# Mutating a minibinder against HPr

The target is the phosphocarrier protein HPr from Bacillota.

Target sequence: MKTVKISLNSIDKVKAFVNEISKFDCDFDLVSGRYVIDAKSIMGIFSLDLSKPIDLNIHADGSALDGVMDIIQKYTVE

Starting binder: SKAYLFPELQEVVRKARRYASRRTYRRVERLILRSFRAAPPGGPMSERQLAALVREAQEIYADYLAQ

The predicted pose of the binder on its target:
């Protein structure tokens, strides 16, 4: 499992992000404080505070993880 | 602008989830999911589309409060 910090602070980012990660079979969690939700769930994402960066847990390894990282890199924050 | 409209959409979703009936929340949910599917998947939403979505979601919640 790999964890990265991402920003989803606009509706366009949310739409693009969910569409892109939904093409992978692996599981994704978004973590904001005590809340853990399925990152493929649009309504779950709407329940989070999106004004701040949030943690993405990626349940993948090897070439699958590399493919995910290539897609989500534009959302990552330092 | 869309930057101000998105927090308003999130607020009505949060209120509907916490305070409204399950039926009302499902109406808001269906509205949002339908709006996301109306454009090319993952494509941008115009300011006009987002404003309409916010207005419609707020109306669903207001109708619940008026019952």
């Amino acid at each position: 499992m790999k964890t990265v910090k991402i920003s989803l602070n606009s509706i366009d980012k949310v739409k693009a992000f969910v569409n892109e990660i939904s093409k992978f079979d692996c599981d994704f969690d978004l973590v904001s404080g005590r809340y853990v939700i399925d990152a493929k769930s649009i309504m779950g994402i709407f329940s989070l505070d999106l004004s701040k960066p949030i943690d993405l847990n990626i349940h993948a390894d090897g070439s699958a993880l590399d493919g995910v990282m290539d897609i989500i890199q534009k959302y990552t924050v330092e | 602008s869309k930057a101000y409209l998105f927090p308003e959409l999130q607020e009505v979703v949060r209120k509907a989830r916490r305070y409204a009936s399950r039926r009302t929340y499902r109406r808001v949910e269906r509205l949002i999911l339908r709006s996301f599917r109306a454009a090319p998947p993952g494509g941008p939403m115009s300011e006009r589309q987002l404003a309409a979505l916010v207005r419609e979601a707020q109306e669903i919640y207001a109708d619940y409060l008026a019952q």

All structures and effects on binding described here are computed predictions, not measurements.

## 1. L50Y

Binder L50, in helix 3, rests against target I11. Relative to the starting design, our first running best, L50Y is predicted to make a far poorer binder.

The candidate cannot be placed reliably on the target. One possible reason is that tyrosine brings a polar hydroxyl into a hydrophobic spot with no partner for it.

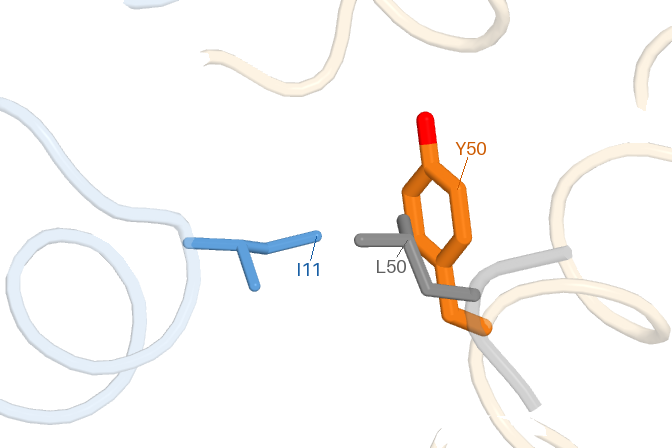
L50Y beside target I11, with the old side chain in gray, the new one in orange and the target in blue. Dashes in these pictures mark polar contacts in a single prediction; some don't hold up in repeat predictions, and the text doesn't count them.

## 2. L50I

Isoleucine has the same volume as the leucine that meets target I11, but branches closer to the backbone. The predicted outcome of L50I is a loss of binding.

I50 still reaches target I11. Some contacts appear elsewhere, but binder I32, L33 and M45 lose touch with target M43, I42 and I11, respectively. The altered branching may fit the helix less well and unsettle the surrounding packing.

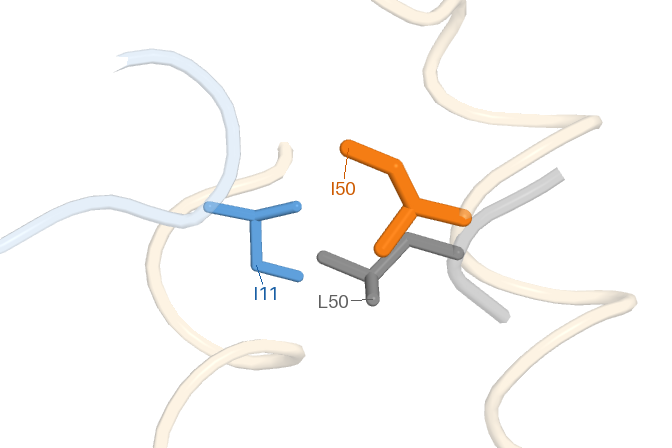
L50I next to target I11.

## 3. R17E

Binder R17, in helix 1, only grazes target S47. With the charge reversal R17E, predicted affinity stays about where it was, and the mutation is not kept.

E17 makes no lasting target contact, while binder R14 gains a hydrogen bond to the backbone of target L48. Charge at this peripheral position seems to matter little.

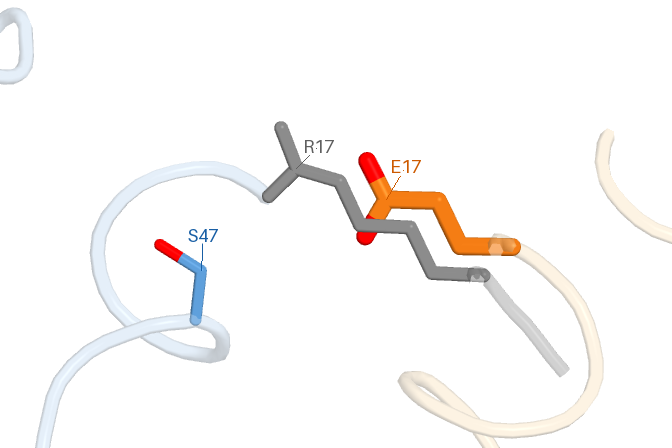
R17E with target S47.

## 4. Y25F

Binder Y25, in helix 2, lies against target M43, and phenylalanine removes only its hydroxyl. In comparison to the running best, the binder carrying Y25F shows essentially no change in computed affinity, so tyrosine stays.

The ring still meets M43, which appears sufficient in this setting. Binder R17 gains a hydrogen bond to the backbone of target M43, and binder Q10 loses one to target L48.

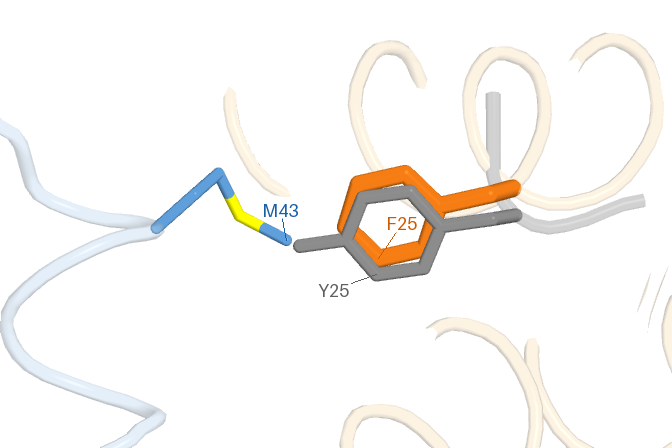
Y25F alongside target M43.

## 5. K2S

Binder K2, in the N-terminal loop, forms a salt bridge with target D12. Relative to the running best, K2S makes a much weaker predicted binder.

S2 holds no consistent contact with the target. Serine is short and uncharged, so the missing salt bridge is the likely cause.

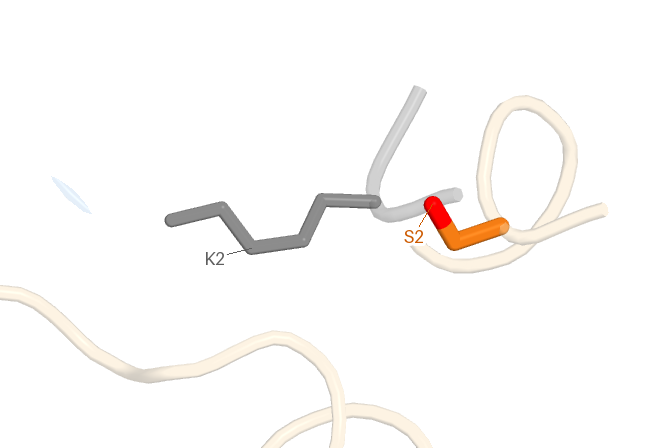
K2S, with the old binder overlaid on the new pose and no target residue near enough to draw.

## 6. V13L

Binder V13, in helix 1, touches target F46, and leucine adds one carbon. The modelled outcome of V13L is weaker binding.

L13 reaches both target F46 and M43, and binder L33 also picks up M43. These added contacts do not explain the loss, though the larger side chain may crowd a close fit.

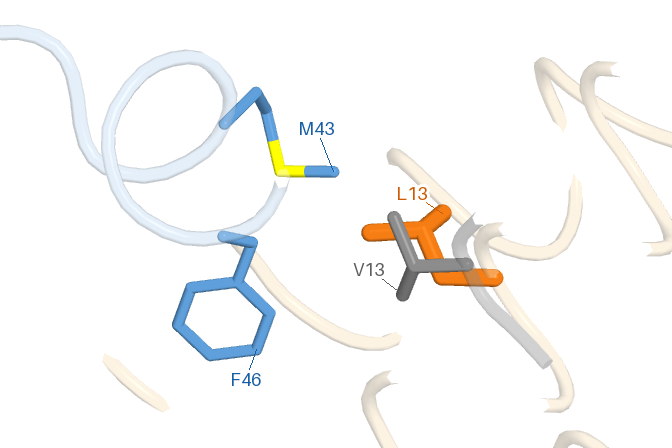
V13L with target M43 and F46.

## 7. F36Q

Binder F36, in helix 2, sits among target I11, K15, I42 and F46. With F36Q, expected affinity falls sharply.

No dependable bound arrangement emerges. A polar amide probably cannot replace a broad aromatic ring that covers hydrophobic surface from two separate stretches of the target.

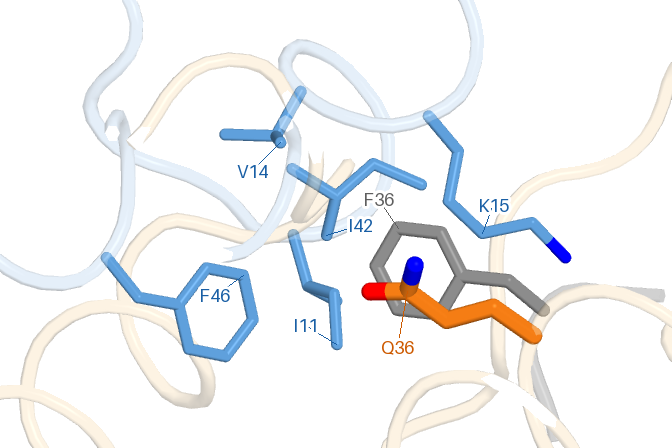
F36Q overlaid on the earlier pose, among target I11, V14, K15, I42 and F46.

## 8. E29L

Binder E29, in helix 2, leans on target M43. In comparison to the running best, the binder carrying E29L shows a large loss of predicted affinity.

Its position on the target becomes uncertain, leaving no contacts to explain the result. Leucine normally suits methionine, so glutamate may contribute something else, perhaps balancing the binder's many nearby arginines.

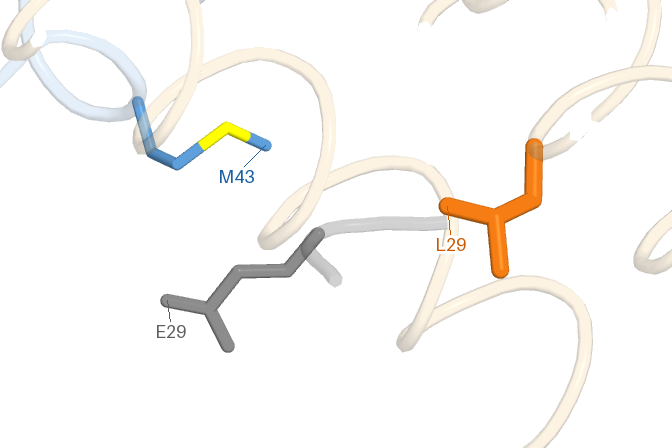
E29L overlaid on the earlier pose, beside target M43.

## 9. F6I

Binder F6, in helix 1, spans target S10, I11, V14, F46 and L50. Relative to the running best, F6I is expected to make a far poorer binder.

I6 retains only target S10 and I11, and binder V13 loses target F46. Isoleucine is hydrophobic too, but apparently lacks the reach to fill this site.

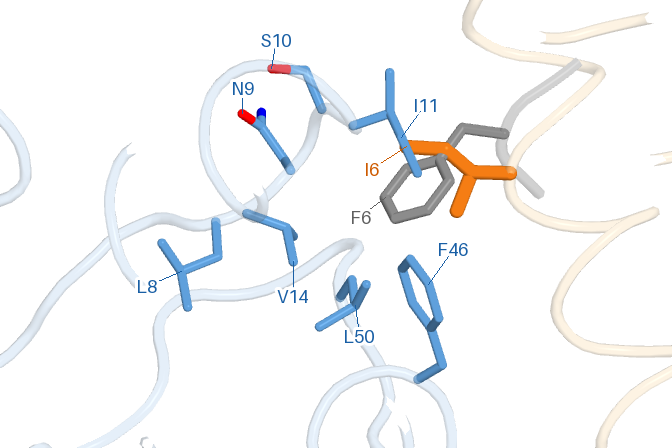
F6I with the surrounding target residues, including S10, I11, V14, F46 and L50.

## 10. I32K

Binder I32, in helix 2, nestles against target M43 and F46. The computed outcome of I32K is a severe loss of binding.

The candidate finds no convincing placement. Lysine would probably bury a charge among nonpolar side chains, giving up its contact with water for nothing in return.

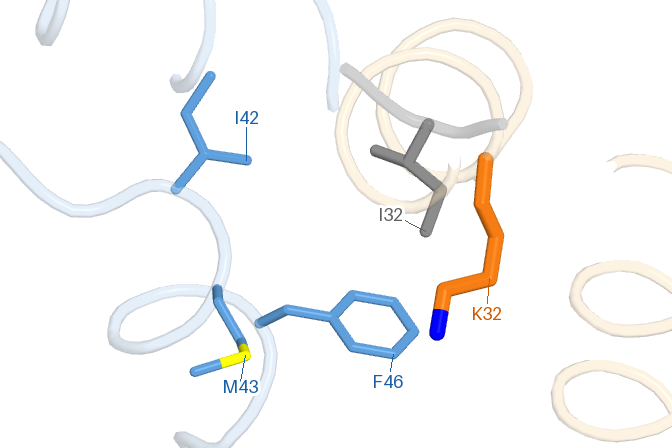
I32K near target I42, M43 and F46.

## 11. F6V

Valine now replaces the binder ring that stretches from target S10 and I11 to V14, F46 and L50. With F6V, predicted affinity falls steeply.

V6 touches only target I11. Binder V13 and I32 both lose target F46, and binder M45 loses I11. Together with F6I, this suggests that a small residue here also loosens neighboring contacts.

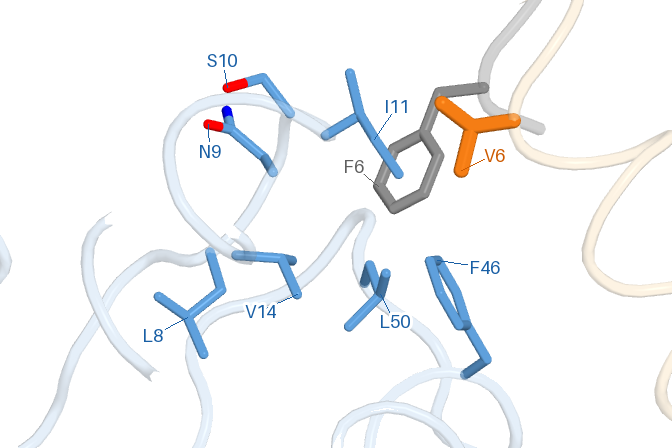
F6V with the surrounding target residues, including S10, I11, V14, F46 and L50.

## 12. L50F

Binder L50, against target I11, becomes phenylalanine. In comparison to the running best, the binder carrying L50F shows a gain in predicted affinity. It becomes the running best, and F50 is carried forward.

F50 keeps the I11 contact. Binder R14 gains hydrogen bonds to the backbone of target S47 and L48, binder V28 replaces I32 against target M43, and binder M45 leaves I11. The ring may help by reseating the binder's helices. Since phenylalanine fits, tyrosine's trouble probably lies in its hydroxyl.

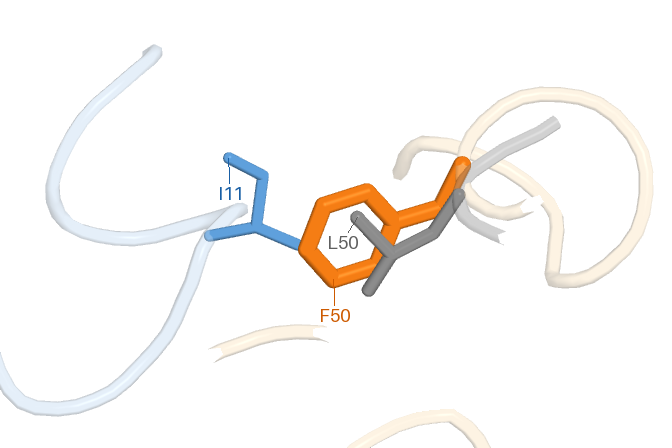
L50F beside target I11.

## 13. A16Y

Binder A16, in helix 1, just brushes target M43. Relative to the running best, now containing F50, A16Y makes a much poorer binder in the prediction.

The complex has no well-defined arrangement. A lightly touching alanine need not mark an empty pocket, and tyrosine may collide with the target or the binder's adjacent helix.

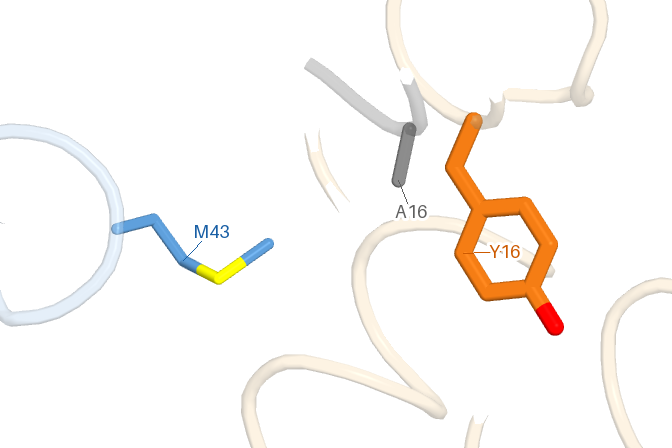
A16Y near target M43.

## 14. Q10L

Binder Q10, in helix 1, hydrogen-bonds to the backbone of target F46 and L48 and touches target L50. The predicted outcome of Q10L is a large loss of binding.

L10 lies against target F46 and L50, but its side chain cannot form hydrogen bonds. Binder R14 also loses both of its bonds to the target backbone, and binder F6 loses target V14. Nonpolar contact seems a poor exchange for these polar links.

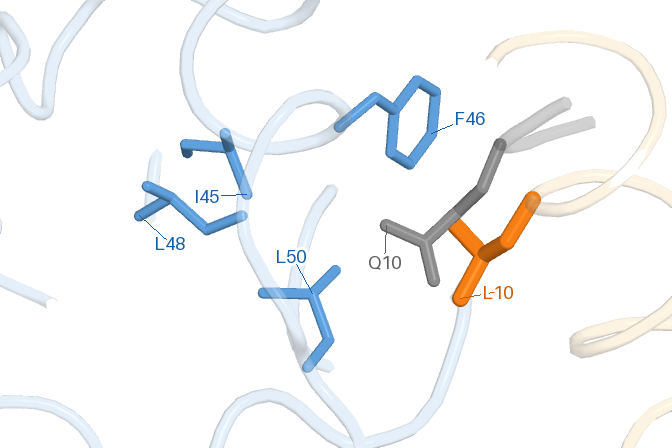
Q10L with target I45, F46, L48 and L50.

## 15. Y25F

Binder Y25, against target M43, again loses its hydroxyl, this time with F50 present. With Y25F, modelled affinity falls a long way, although the same mutation is neutral in candidate 4.

F25 still touches M43, and binder I32 returns to M43 while losing target I42. Binder R14 loses its bond to target S47, and binder A39 its contact with target K15. The hydroxyl's role is unclear, but it may support the arrangement adopted with F50. A mutation's effect can depend on the rest of the sequence.

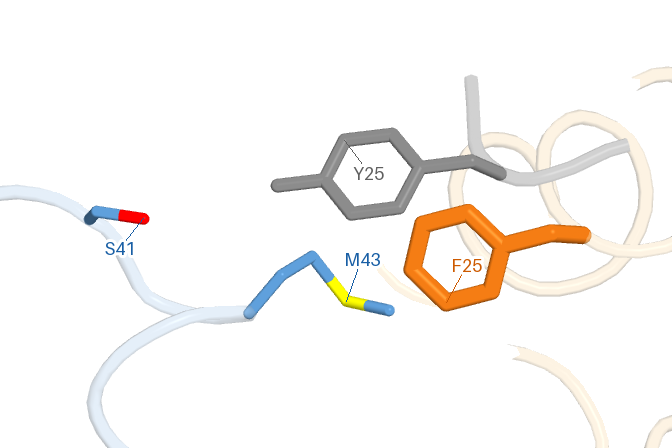
Y25F with target S41 and M43.

## 16. R14N

Binder R14, in helix 1, hydrogen-bonds to the backbone of target S47 and L48. In comparison to the running best, the binder carrying R14N shows a major loss of computed affinity.

N14 merely skims target F46 and S47, while binder V28 loses target M43 and binder I32 shifts from target I42 to M43. Asparagine can donate hydrogen bonds, but is probably too short to bridge this gap.

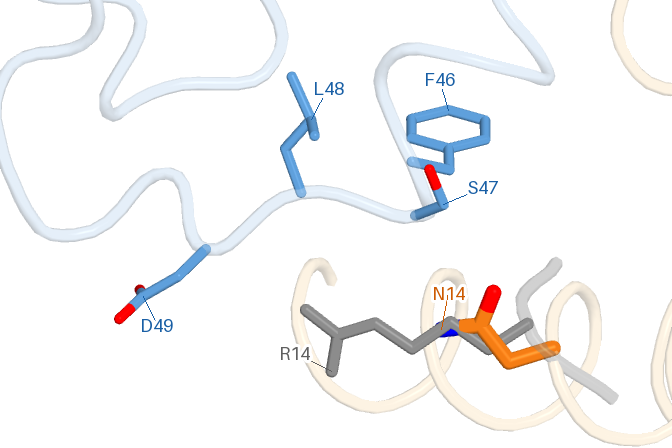
R14N with target F46, S47, L48 and D49.

## 17. L9K

Binder L9, in helix 1, presses on target F46. Relative to the running best, L9K is predicted to make a far weaker binder.

No trustworthy binding position is found. As with I32K, the likely cost is a charge pushed into the hydrophobic surroundings of target F46.

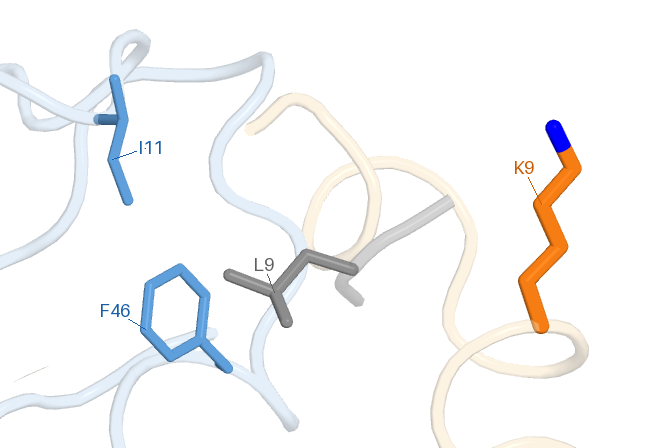
L9K overlaid on the earlier pose, with target I11 and F46.

## 18. P40Y

Binder P40, in the loop after helix 2, makes only glancing contact with target K15. The expected outcome of P40Y is a heavy loss of binding.

The candidate does not settle reliably on the target. A bulky ring may be hard to accommodate in this turn.

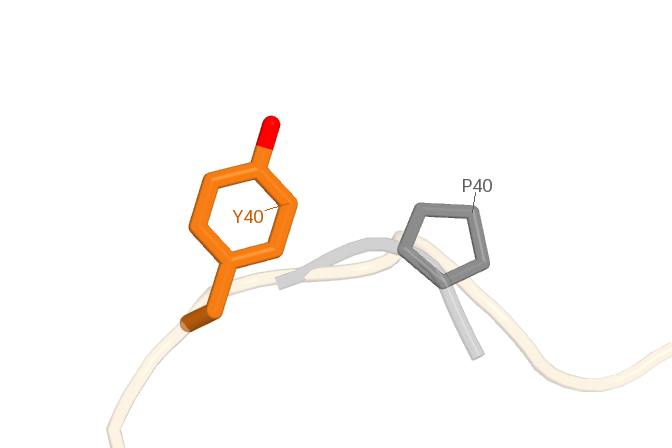
P40Y overlaid on the earlier pose, with no target residue near enough to draw.

## 19. P40G

The same binder proline, at the edge of target K15, becomes glycine. With P40G, predicted affinity rises, and this candidate becomes the running best.

The backbones of binder G40 and P41 now both hydrogen-bond to K15. Glycine's flexibility and lack of a side chain probably let the loop turn its carbonyls toward the lysine.

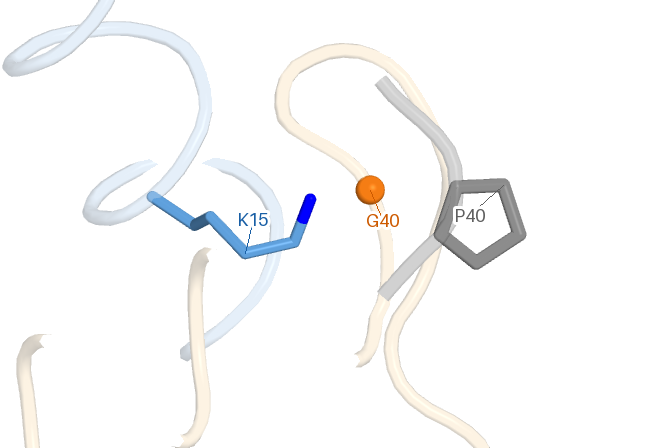
P40G beside target K15.

## The best design

The overall best carries L50F+P40G. It is predicted to bind far better than the start, with a confidently modelled interface.

Final binder: SKAYLFPELQEVVRKARRYASRRTYRRVERLILRSFRAAGPGGPMSERQFAALVREAQEIYADYLAQ

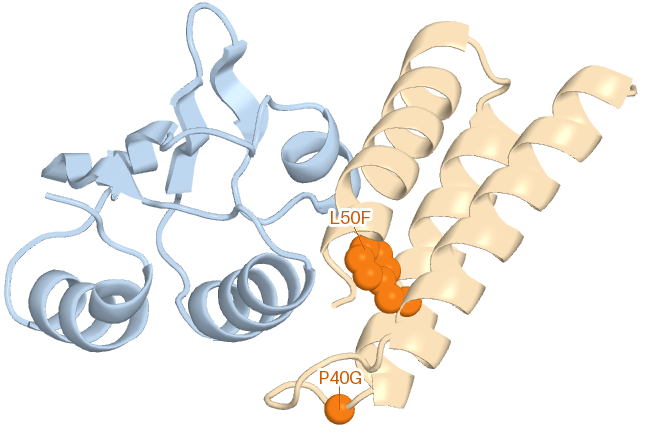
The whole final complex, with the target in pale blue, the binder in pale orange and the L50F+P40G positions marked by orange spheres.

## What HPr wants from a binder

The predictions favor a hydrophobic face covering target I11, V14, I42, M43 and F46. Phenylalanines at binder positions 6 and 36 make the broadest contacts, supported by aliphatic L9, V13 and I32. Phenylalanine is the best residue tried at binder position 50, and in its presence position 25 prefers tyrosine. Binder E29 is favored over leucine beside target M43.

Around that face, the predictions favor specific polar links: binder K2 paired with target D12, binder Q10 and R14 reaching the target backbone from F46 to L48, and a binder loop with G40 offering its backbone to target K15.

In the binder, they disfavor lysine at 9 or 32, smaller or polar replacements for the central rings, added bulk at 13, 16 or 40, tyrosine or isoleucine at 50, and side chains at 2, 10 or 14 that cannot make those polar links.